The binder covers a patch of helix and neighboring loop on the bacterial RNA polymerase subunit sigma-54, where small and hydrophobic side chains lie among polar and charged ones. It is an 81-residue minibinder that meets this surface mainly with its first helix and fourth strand. All structures and binding effects here are model predictions, and experiments could show something different.

The target, which may be one domain of the protein: MTNLNKLYTLYDVHLQKEQEVLKDLLINHLPKEYTSKVILKLANDNITVDSQTVRNTKGGISKNILVFNAIIEIAKVYKDISNRLKKNLQTTDLKNNKKQ

The starting binder: DYVERVFRRLAKAVAEDNDAERKNYAIWRRGDDYLLIVALVLPGGRLVAYIVLYEGGRFYMEVIRDQEEARRLLDIVKAAN

Folding the sequences together gives this model.
Amino acid sequence: MTNLNKLYTLYDVHLQKEQEVLKDLLINHLPKEYTSKVILKLANDNITVDSQTVRNTKGGISKNILVFNAIIEIAKVYKDISNRLKKNLQTTDLKNNKKQ
Amino acid sequence: DYVERVFRRLAKAVAEDNDAERKNYAIWRRGDDYLLIVALVLPGGRLVAYIVLYEGGRFYMEVIRDQEEARRLLDIVKAAN
Repeated sequence: MTNLNKLYTLYDVHLQKEQEVLKDLLINHLPKEYTSKVILKLANDNITVDSQTVRNTKGGISKNILVFNAIIEIAKVYKDISNRLKKNLQTTDLKNNKKQ
Repeated sequence: DYVERVFRRLAKAVAEDNDAERKNYAIWRRGDDYLLIVALVLPGGRLVAYIVLYEGGRFYMEVIRDQEEARRLLDIVKAAN
């Protein structure tokens, strides 16, 4: 369970717009299997973490800026993928580019 | 060994991510390249496998959800252990 209020305090997220962006990313876009993806991403940056560290950071139990940023970046990738799928399913735009 | 430490962490993480009842994994090395296969048995008997390659200084990971393919990977991992 994500404790959003604790995350807002830990990372000084005080603007309502920023809080809503963070909430959307963590609740609607972060994949359930995020832990392994974060470990892989950080390993490619030569940073080694274990799964407990990743879960504790997401849950607001411990402050870890590098891990938290990696979690956000993973969530953003999935949000971008979701938005691209929605755009690709809009066939009306393709028909409007062509007139007989 | 750095790559093997990362591989062991990934094996634990994917097992936890899937709530796996059983985890089997094996690591192979050929020159500077490493291969990890993790084969997971989930509640209800479904299989999931992960293939992780370390090549050219980077980690790449793929999930295998096809049951026939995951079974073959599980057999490969068990034979290596």

Each step makes several substitutions in the running best binder and is compared with it.

What happens with p.Tyr2Met, p.Leu10Thr and p.Val14Leu? Tyr2 hydrogen-bonds to the backbone of target Ala43, Leu10 rests against target Ser36, Ile39 and Leu40, and Val14 grazes Ser36. Computed binding goes down sharply, so the starting design stays. Met2 finds no lasting partner and Thr10 keeps only Leu40. Leu14 reaches target Glu33 and Ser36, but such gains apparently cannot offset a lost hydrogen bond and thinner hydrophobic packing.

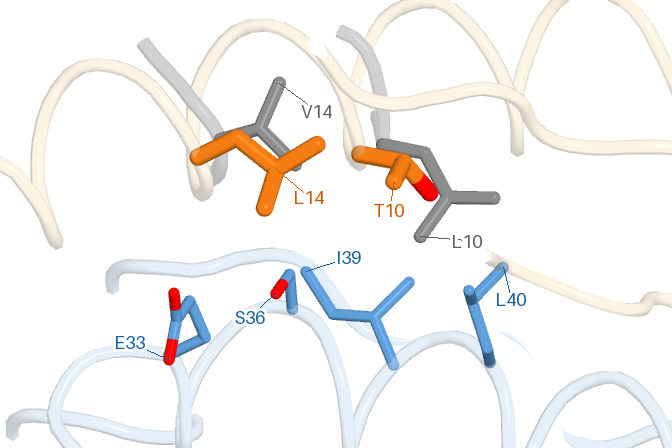
A close-up of p.Leu10Thr and p.Val14Leu near target Glu33, Ser36, Ile39 and Leu40, with old side chains gray, new ones orange and target residues blue. Dashes in these pictures mark polar contacts in a single prediction; only those that persist from model to model count as bonds in the text.

How do p.Tyr2Trp, p.Arg9Asn and p.Asp19Glu fare? Tyr2 has its bond to target Ala43, Arg9 lies against target Thr48 and Asp50, and Asp19 brushes target Lys32. The set is expected to enhance affinity and becomes the running best. Trp2 hydrogen-bonds to Thr48, while Glu19 makes no regular contact. Asn9 touches target Ile39 and Asp50 and bonds to the backbone of target Val49. Its short amide may suit that loop, though the credit cannot be divided.

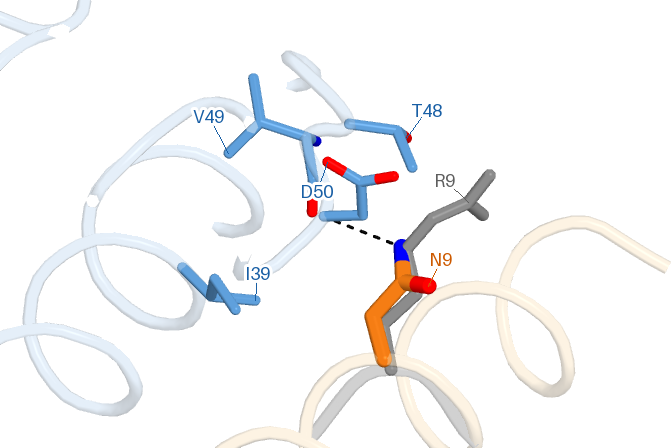
Substitution p.Arg9Asn beside target Ile39, Thr48, Val49 and Asp50.

What about p.Val6Ile, p.Asn9Tyr, p.Ala13Glu and p.Arg58Leu? Val6 touches target Ala43, Asn9 holds the Val49 backbone, Ala13 sits against target Thr35 and Ser36, and Arg58 leans on target Asn44. By the model, this variant is far less likely to bind, and it is dropped. It has no reliable placement, so there are no new contacts to read. Three larger side chains on one helix face may crowd the interface.

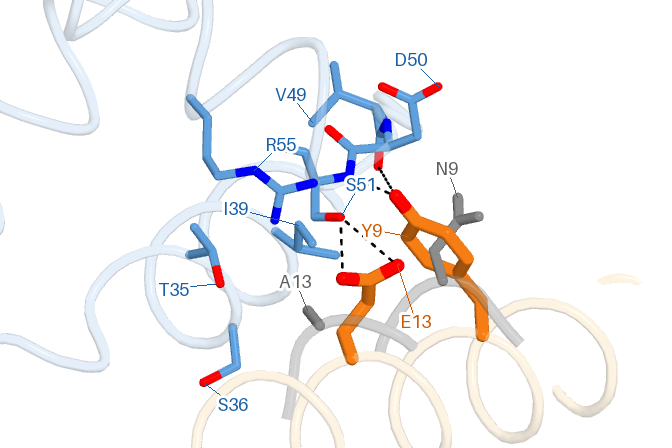
Substitutions p.Asn9Tyr and p.Ala13Glu near target Thr35, Ser36, Ile39, Val49 and Asp50.

Where do p.Arg5Thr, p.Ala13Tyr and p.Arg58Tyr lead? The binder's arginines contact target Thr48 and Asn44 respectively, with Ala13 against target Thr35 and Ser36. They are expected to reduce affinity greatly and are not kept. The model cannot settle on a complex, perhaps because an aromatic ring does not fit where alanine's methyl group sits.

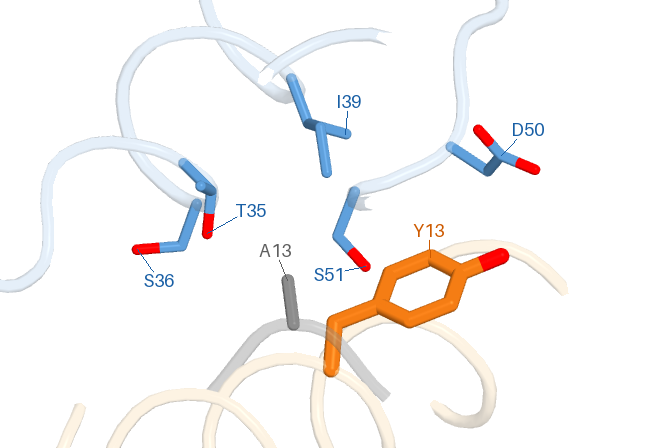
Substitution p.Ala13Tyr among target Thr35, Ser36, Ile39, Asp50 and Ser51.

What follows from p.Asn9Leu, p.Leu10Asp, p.Glu16Met and p.Phe59Arg? Asn9 bonds to target Val49, and Leu10 covers target Ile39 and Leu40. Glu16 hydrogen-bonds to target Ser51 and forms a salt bridge with target Arg55, while Phe59 lies across target Leu40, Ala43 and Asn44. Computed binding plunges, and the running best stands. No trustworthy arrangement emerges. The set puts charges on hydrophobic surface and nonpolar groups beside polar partners, and either could be costly.

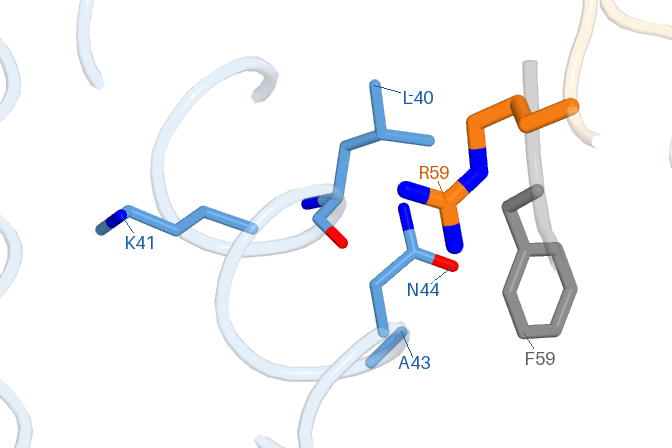
Substitution p.Phe59Arg, overlaid on the earlier pose, near target Leu40, Lys41, Ala43 and Asn44.

How does the interface respond to p.Leu10Ile, p.Glu16His and p.Arg58Lys? Leu10 spans target Ser36, Ile39 and Leu40, Glu16 pairs with target Ser51 and Arg55, and Arg58 meets target Asn44. A large reduction in affinity is expected, so none carries forward. Ile10 only skims Ile39, and Lys58 hardly reaches Asn44. His16 touches Arg55 but forms neither the salt bridge nor the bond to Ser51. Isoleucine branches nearer the backbone than leucine, which may leave it poorly shaped for this spot.

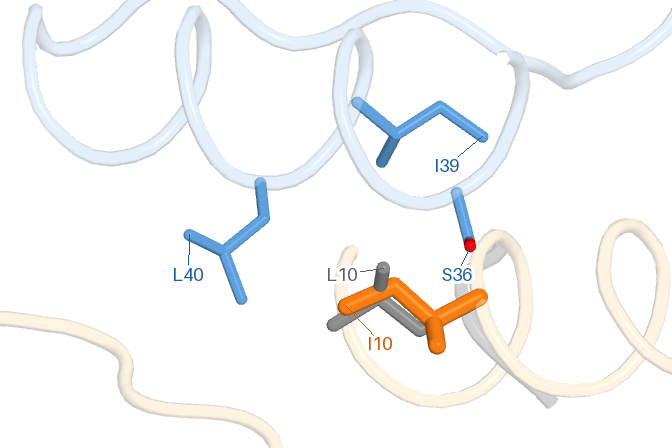
Substitution p.Leu10Ile facing target Ser36, Ile39 and Leu40.

What do p.Leu10Phe, p.Phe59Ile and p.Arg65Gln do together? Leu10 and Phe59 share target Leu40, Phe59 also covers target Ala43 and Asn44, and Arg65 grazes target Glu33. The design is much less likely to bind, by the model, and is set aside. Phe10 misses target Ile39, and Gln65 has no stable partner. Ile59 keeps the backbone hydrogen bond to Asn44 but loses the ring's packing, suggesting that moving the aromatic bulk elsewhere does not replace it.

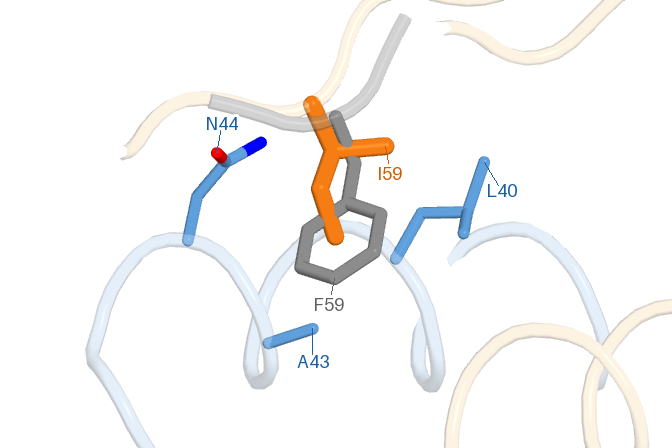
Substitution p.Phe59Ile beside target Leu40, Ala43 and Asn44.

What is the effect of p.Val14Thr, p.Arg58Met and p.Phe59Val? Val14 lightly touches target Ser36, Arg58 and Phe59 both contact target Asn44, and Phe59 extends over target Leu40 and Ala43. Computed binding falls a long way, leaving the running best in place. The binder's position becomes uncertain. Valine is plausibly too small to cover the surface beneath the phenylalanine ring.

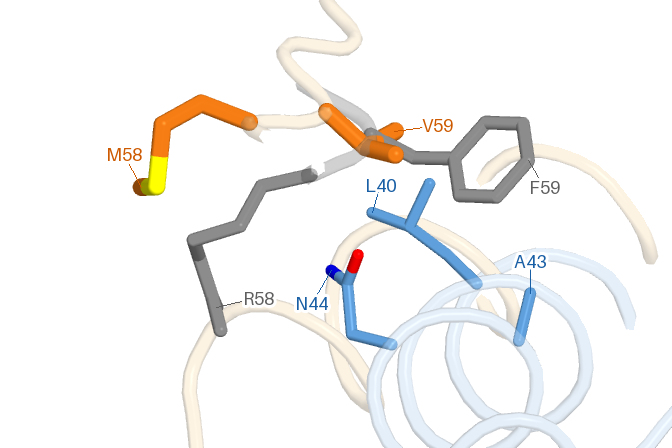
Substitutions p.Phe59Val and p.Arg58Met, overlaid on the earlier pose, near target Leu40, Ala43 and Asn44.

How about p.Trp2Tyr, p.Leu10Tyr, p.Asp17Phe and p.Arg65Ala? Trp2 bonds to target Thr48, and Leu10 sits on target Ile39 and Leu40. Asp17 bonds to the backbone of target Ser36 and touches target Glu33, which Arg65 also brushes. This combination is expected to reduce affinity severely and is discarded. It yields no dependable complex. Phenylalanine cannot make Asp17's hydrogen bond, and tyrosine may be too bulky at position 10.

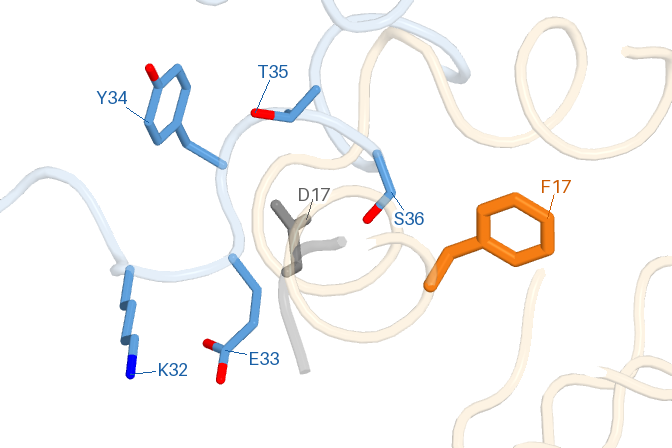
Substitution p.Asp17Phe, overlaid on the earlier pose, beside target Lys32 through Ser36.

What comes of p.Asn9Gln, p.Leu10Met and p.Lys12Pro? Asn9 bonds to target Val49, Leu10 contacts target Ser36, Ile39 and Leu40, and Lys12 just reaches target Ser51. The model makes binding far less likely, and the substitutions are left behind. With the placement unresolved, the cause is uncertain. Proline lacks the backbone NH that a helix needs, so it could distort the binder's main contact surface.

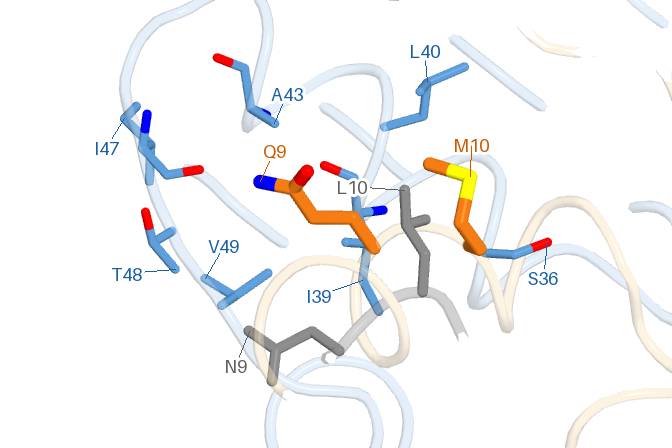
Substitutions p.Asn9Gln and p.Leu10Met, overlaid on the earlier pose, near target Ser36, Ile39, Leu40 and Val49.

How do p.Ala13Thr, p.Asp17His, p.Phe59Leu and p.Met61Ile play out? Ala13 and Asp17 both meet target Ser36, while Phe59 and Met61 both rest on target Leu40. Computed binding goes down steeply, and the running best is unchanged. The model offers no firm arrangement. Helix and strand contacts change at once, and the shorter reach of Leu59 and Ile61 may leave Leu40 poorly covered.

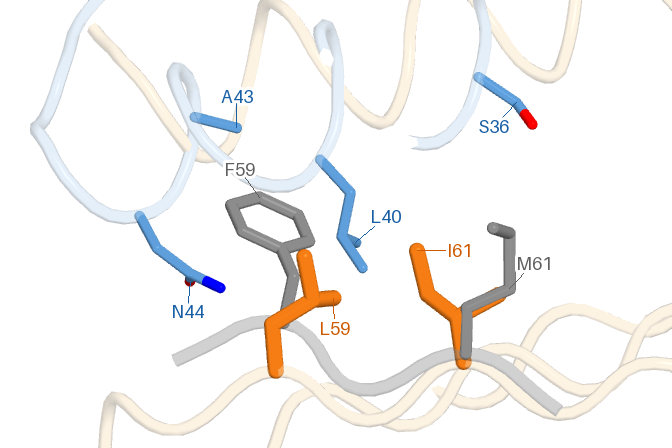
Substitutions p.Phe59Leu and p.Met61Ile, overlaid on the earlier pose, near target Ser36, Leu40, Ala43 and Asn44.

What happens with p.Glu4Arg, p.Asp17Glu and p.Tyr60Glu? Glu4 has no regular target partner, Asp17 touches target Glu33 and bonds to the Ser36 backbone, and Tyr60 skims target Leu40. Computed binding goes up, making this the running best. Glu17 still touches Glu33 and now hydrogen-bonds to the backbone of target Thr35 and Ser36 and to the Ser36 side chain. Its extra carbon probably brings the carboxylate closer to the start of the target helix, where free backbone NH groups favor negative charge. Arg4 and Glu60 add no contacts, though they could contribute indirectly.

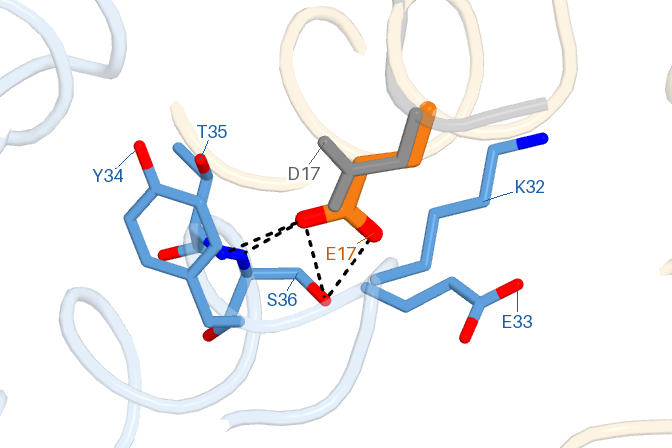
Substitution p.Asp17Glu beside target Lys32, Glu33, Tyr34, Thr35 and Ser36.

Where do p.Arg5Gly, p.Glu60Asn and p.Met61Ala take the design? Arg5 lies against target Thr48, Glu60 grazes target Leu40, and Met61 contacts target Ser36 and Leu40. Expected affinity is greatly reduced, so the variant is dropped. No convincing complex forms in the model. Glycine may loosen the helix as well as removing a contact, and alanine probably cannot reach as methionine does.

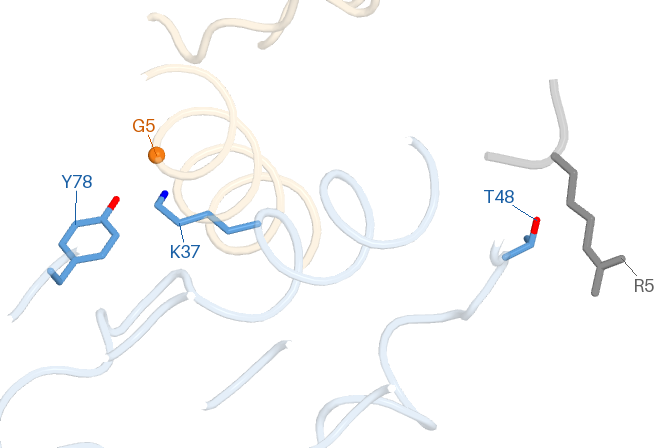
Substitution p.Arg5Gly, overlaid on the earlier pose, with target Lys37, Thr48 and Tyr78.

What about p.Val6Leu, p.Leu10Phe, p.Glu17Arg and p.Arg58Lys? Val6 touches target Ala43, Leu10 covers target Ile39 and Leu40, Glu17 bonds to target Thr35 and Ser36, and Arg58 meets target Asn44. Binding becomes much less likely in the model, and nothing is retained. The binder cannot be placed with confidence. Arginine reverses the charge at position 17 and offers hydrogen-bond donors where the target backbone probably needs an acceptor.

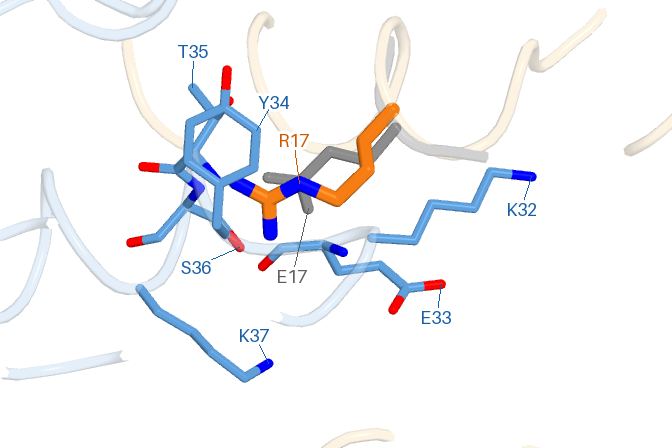
Substitution p.Glu17Arg, overlaid on the earlier pose, beside target Lys32 through Lys37.

What do p.Asp1Asn, p.Trp2Arg, p.Arg29Gln and p.Glu55Arg bring? Of the binder residues replaced, only Trp2 has a consistent contact, its hydrogen bond to target Thr48. These substitutions are expected to enhance affinity, and all four enter the running best. Arg2 bonds to the backbone of target Ala43 and to target Asn46, and binder Val6 gains contact with Thr48. Arginine's long reach and multiple donors may suit the end of the target helix. The other three stay out of contact, but they alter the binder's charge and may matter too.

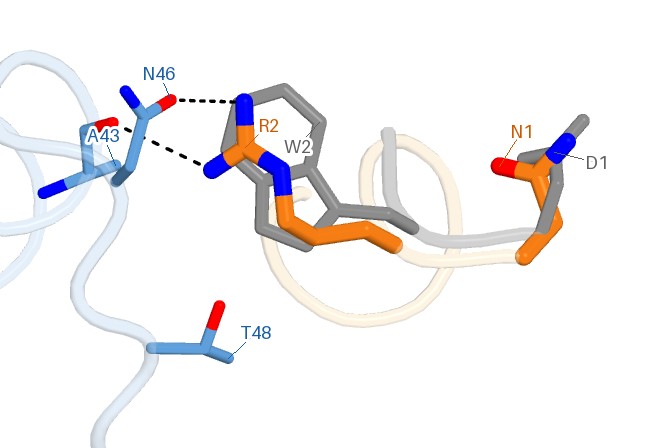
Substitutions p.Trp2Arg and p.Asp1Asn near target Ala43, Asn46 and Thr48.

How do p.Arg5Lys, p.Glu17Gln and p.Phe59Val compare? Arg5 contacts target Thr48, Glu17 bonds to target Thr35 and Ser36, and Phe59 covers target Leu40, Ala43 and Asn44. Computed binding drops heavily, and the running best holds. The predicted arrangement is too uncertain to inspect. Glutamine keeps glutamate's length without its charge, but valine also removes the ring at position 59, so the loss cannot be assigned to either.

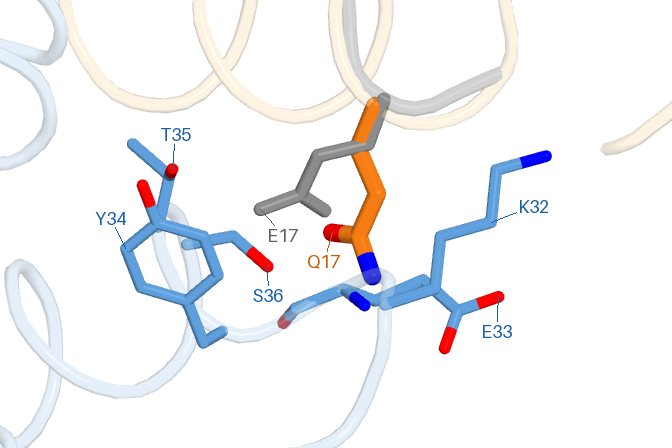
Substitution p.Glu17Gln, overlaid on the earlier pose, beside target Lys32 through Ser36.

What follows from p.Lys12Tyr, p.Ala13Thr and p.Glu19Thr? Lys12 and Glu19 brush target Ser51 and Lys32 respectively, and Ala13 rests on target Ser36. The variant is far less likely to bind, by the model, and is not adopted. Tyr12 and Thr19 find no lasting partners, while Thr13 touches target Thr35, Ser36, Ile39 and Ser51. Elsewhere, binder Arg65 gains a salt bridge to target Glu33, but Arg5 and Val6 lose target Thr48, and Leu10 loses target Leu40. Extra bulk at position 13 may shift the helix away from those partners.

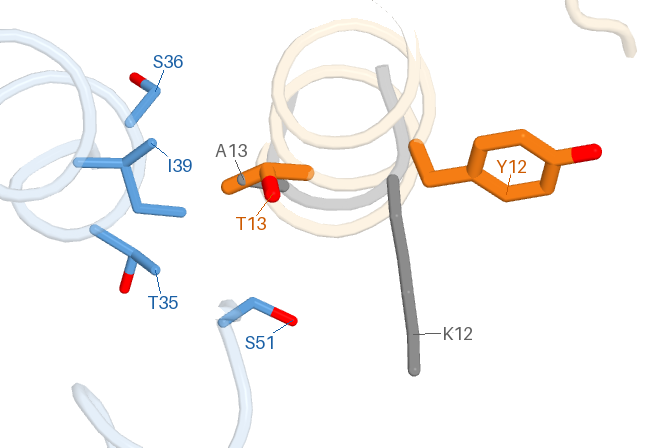
Substitutions p.Ala13Thr and p.Lys12Tyr near target Thr35, Ser36, Ile39 and Ser51.

What is the effect of p.Leu10Phe, p.Glu17Met, p.Arg58Tyr and p.Phe59Leu? Leu10 and Phe59 flank target Leu40, Glu17 bonds to target Thr35 and Ser36, and Arg58 leans on target Asn44. They are expected to reduce affinity by a wide margin and are not kept. The model finds no reliable placement. Methionine cannot reproduce the carboxylate's hydrogen bonds, and the packing around Leu40 is probably disturbed too.

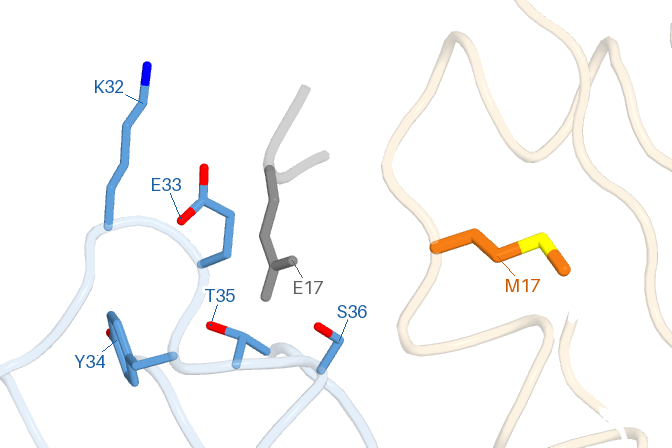
Substitution p.Glu17Met, overlaid on the earlier pose, beside target Lys32 through Ser36.

The best design overall carries p.Asp1Asn, p.Tyr2Arg, p.Glu4Arg, p.Arg9Asn, p.Asp17Glu, p.Asp19Glu, p.Arg29Gln, p.Glu55Arg and p.Tyr60Glu. By the model, it is far more likely to bind than the starting design, and its interface is confidently predicted.

Its sequence: NRVRRVFRNLAKAVAEENEAERKNYAIWQRGDDYLLIVALVLPGGRLVAYIVLYRGGRFEMEVIRDQEEARRLLDIVKAAN

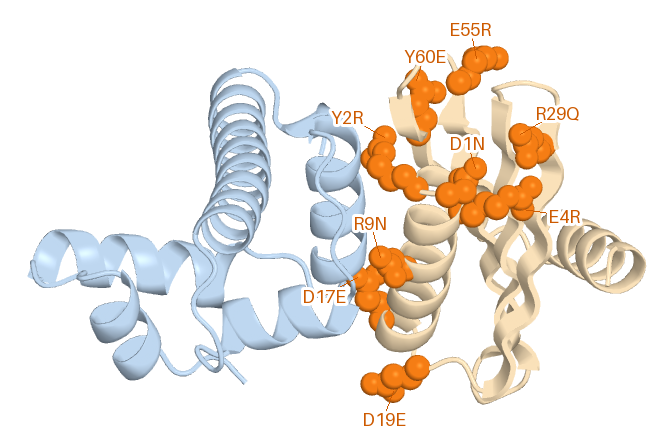
The whole final complex, with the target pale blue, the binder pale orange and side chains that differ from the start as orange spheres.

Against this target, the predictions favor a hydrophobic center with well-placed polar groups around it. Binder Leu10, Phe59 and Met61 gather on target Leu40, with Leu10 also covering Ile39 and Phe59 covering Ala43. Val6 meets target Ala43 and Thr48, and a small Ala13 fits against target Ser36.

Around that center, the predictions favor a long hydrogen-bond donor at position 2 for target Ala43 and Asn46, and a short amide at position 9 for the target's Val49 backbone. They favor glutamate at 16 for target Ser51 and Arg55, and at 17 for target Thr35 and Ser36. Binder Arg5 and Arg58 add contact with target Thr48 and Asn44.

Since no substitution is tested alone, these preferences remain inferences. The patterns to avoid, as modelled, are replacing Leu10 or Phe59 even with other hydrophobic residues, enlarging Ala13, removing the negative charge at 16 or 17, and putting proline or glycine into the binder's first helix.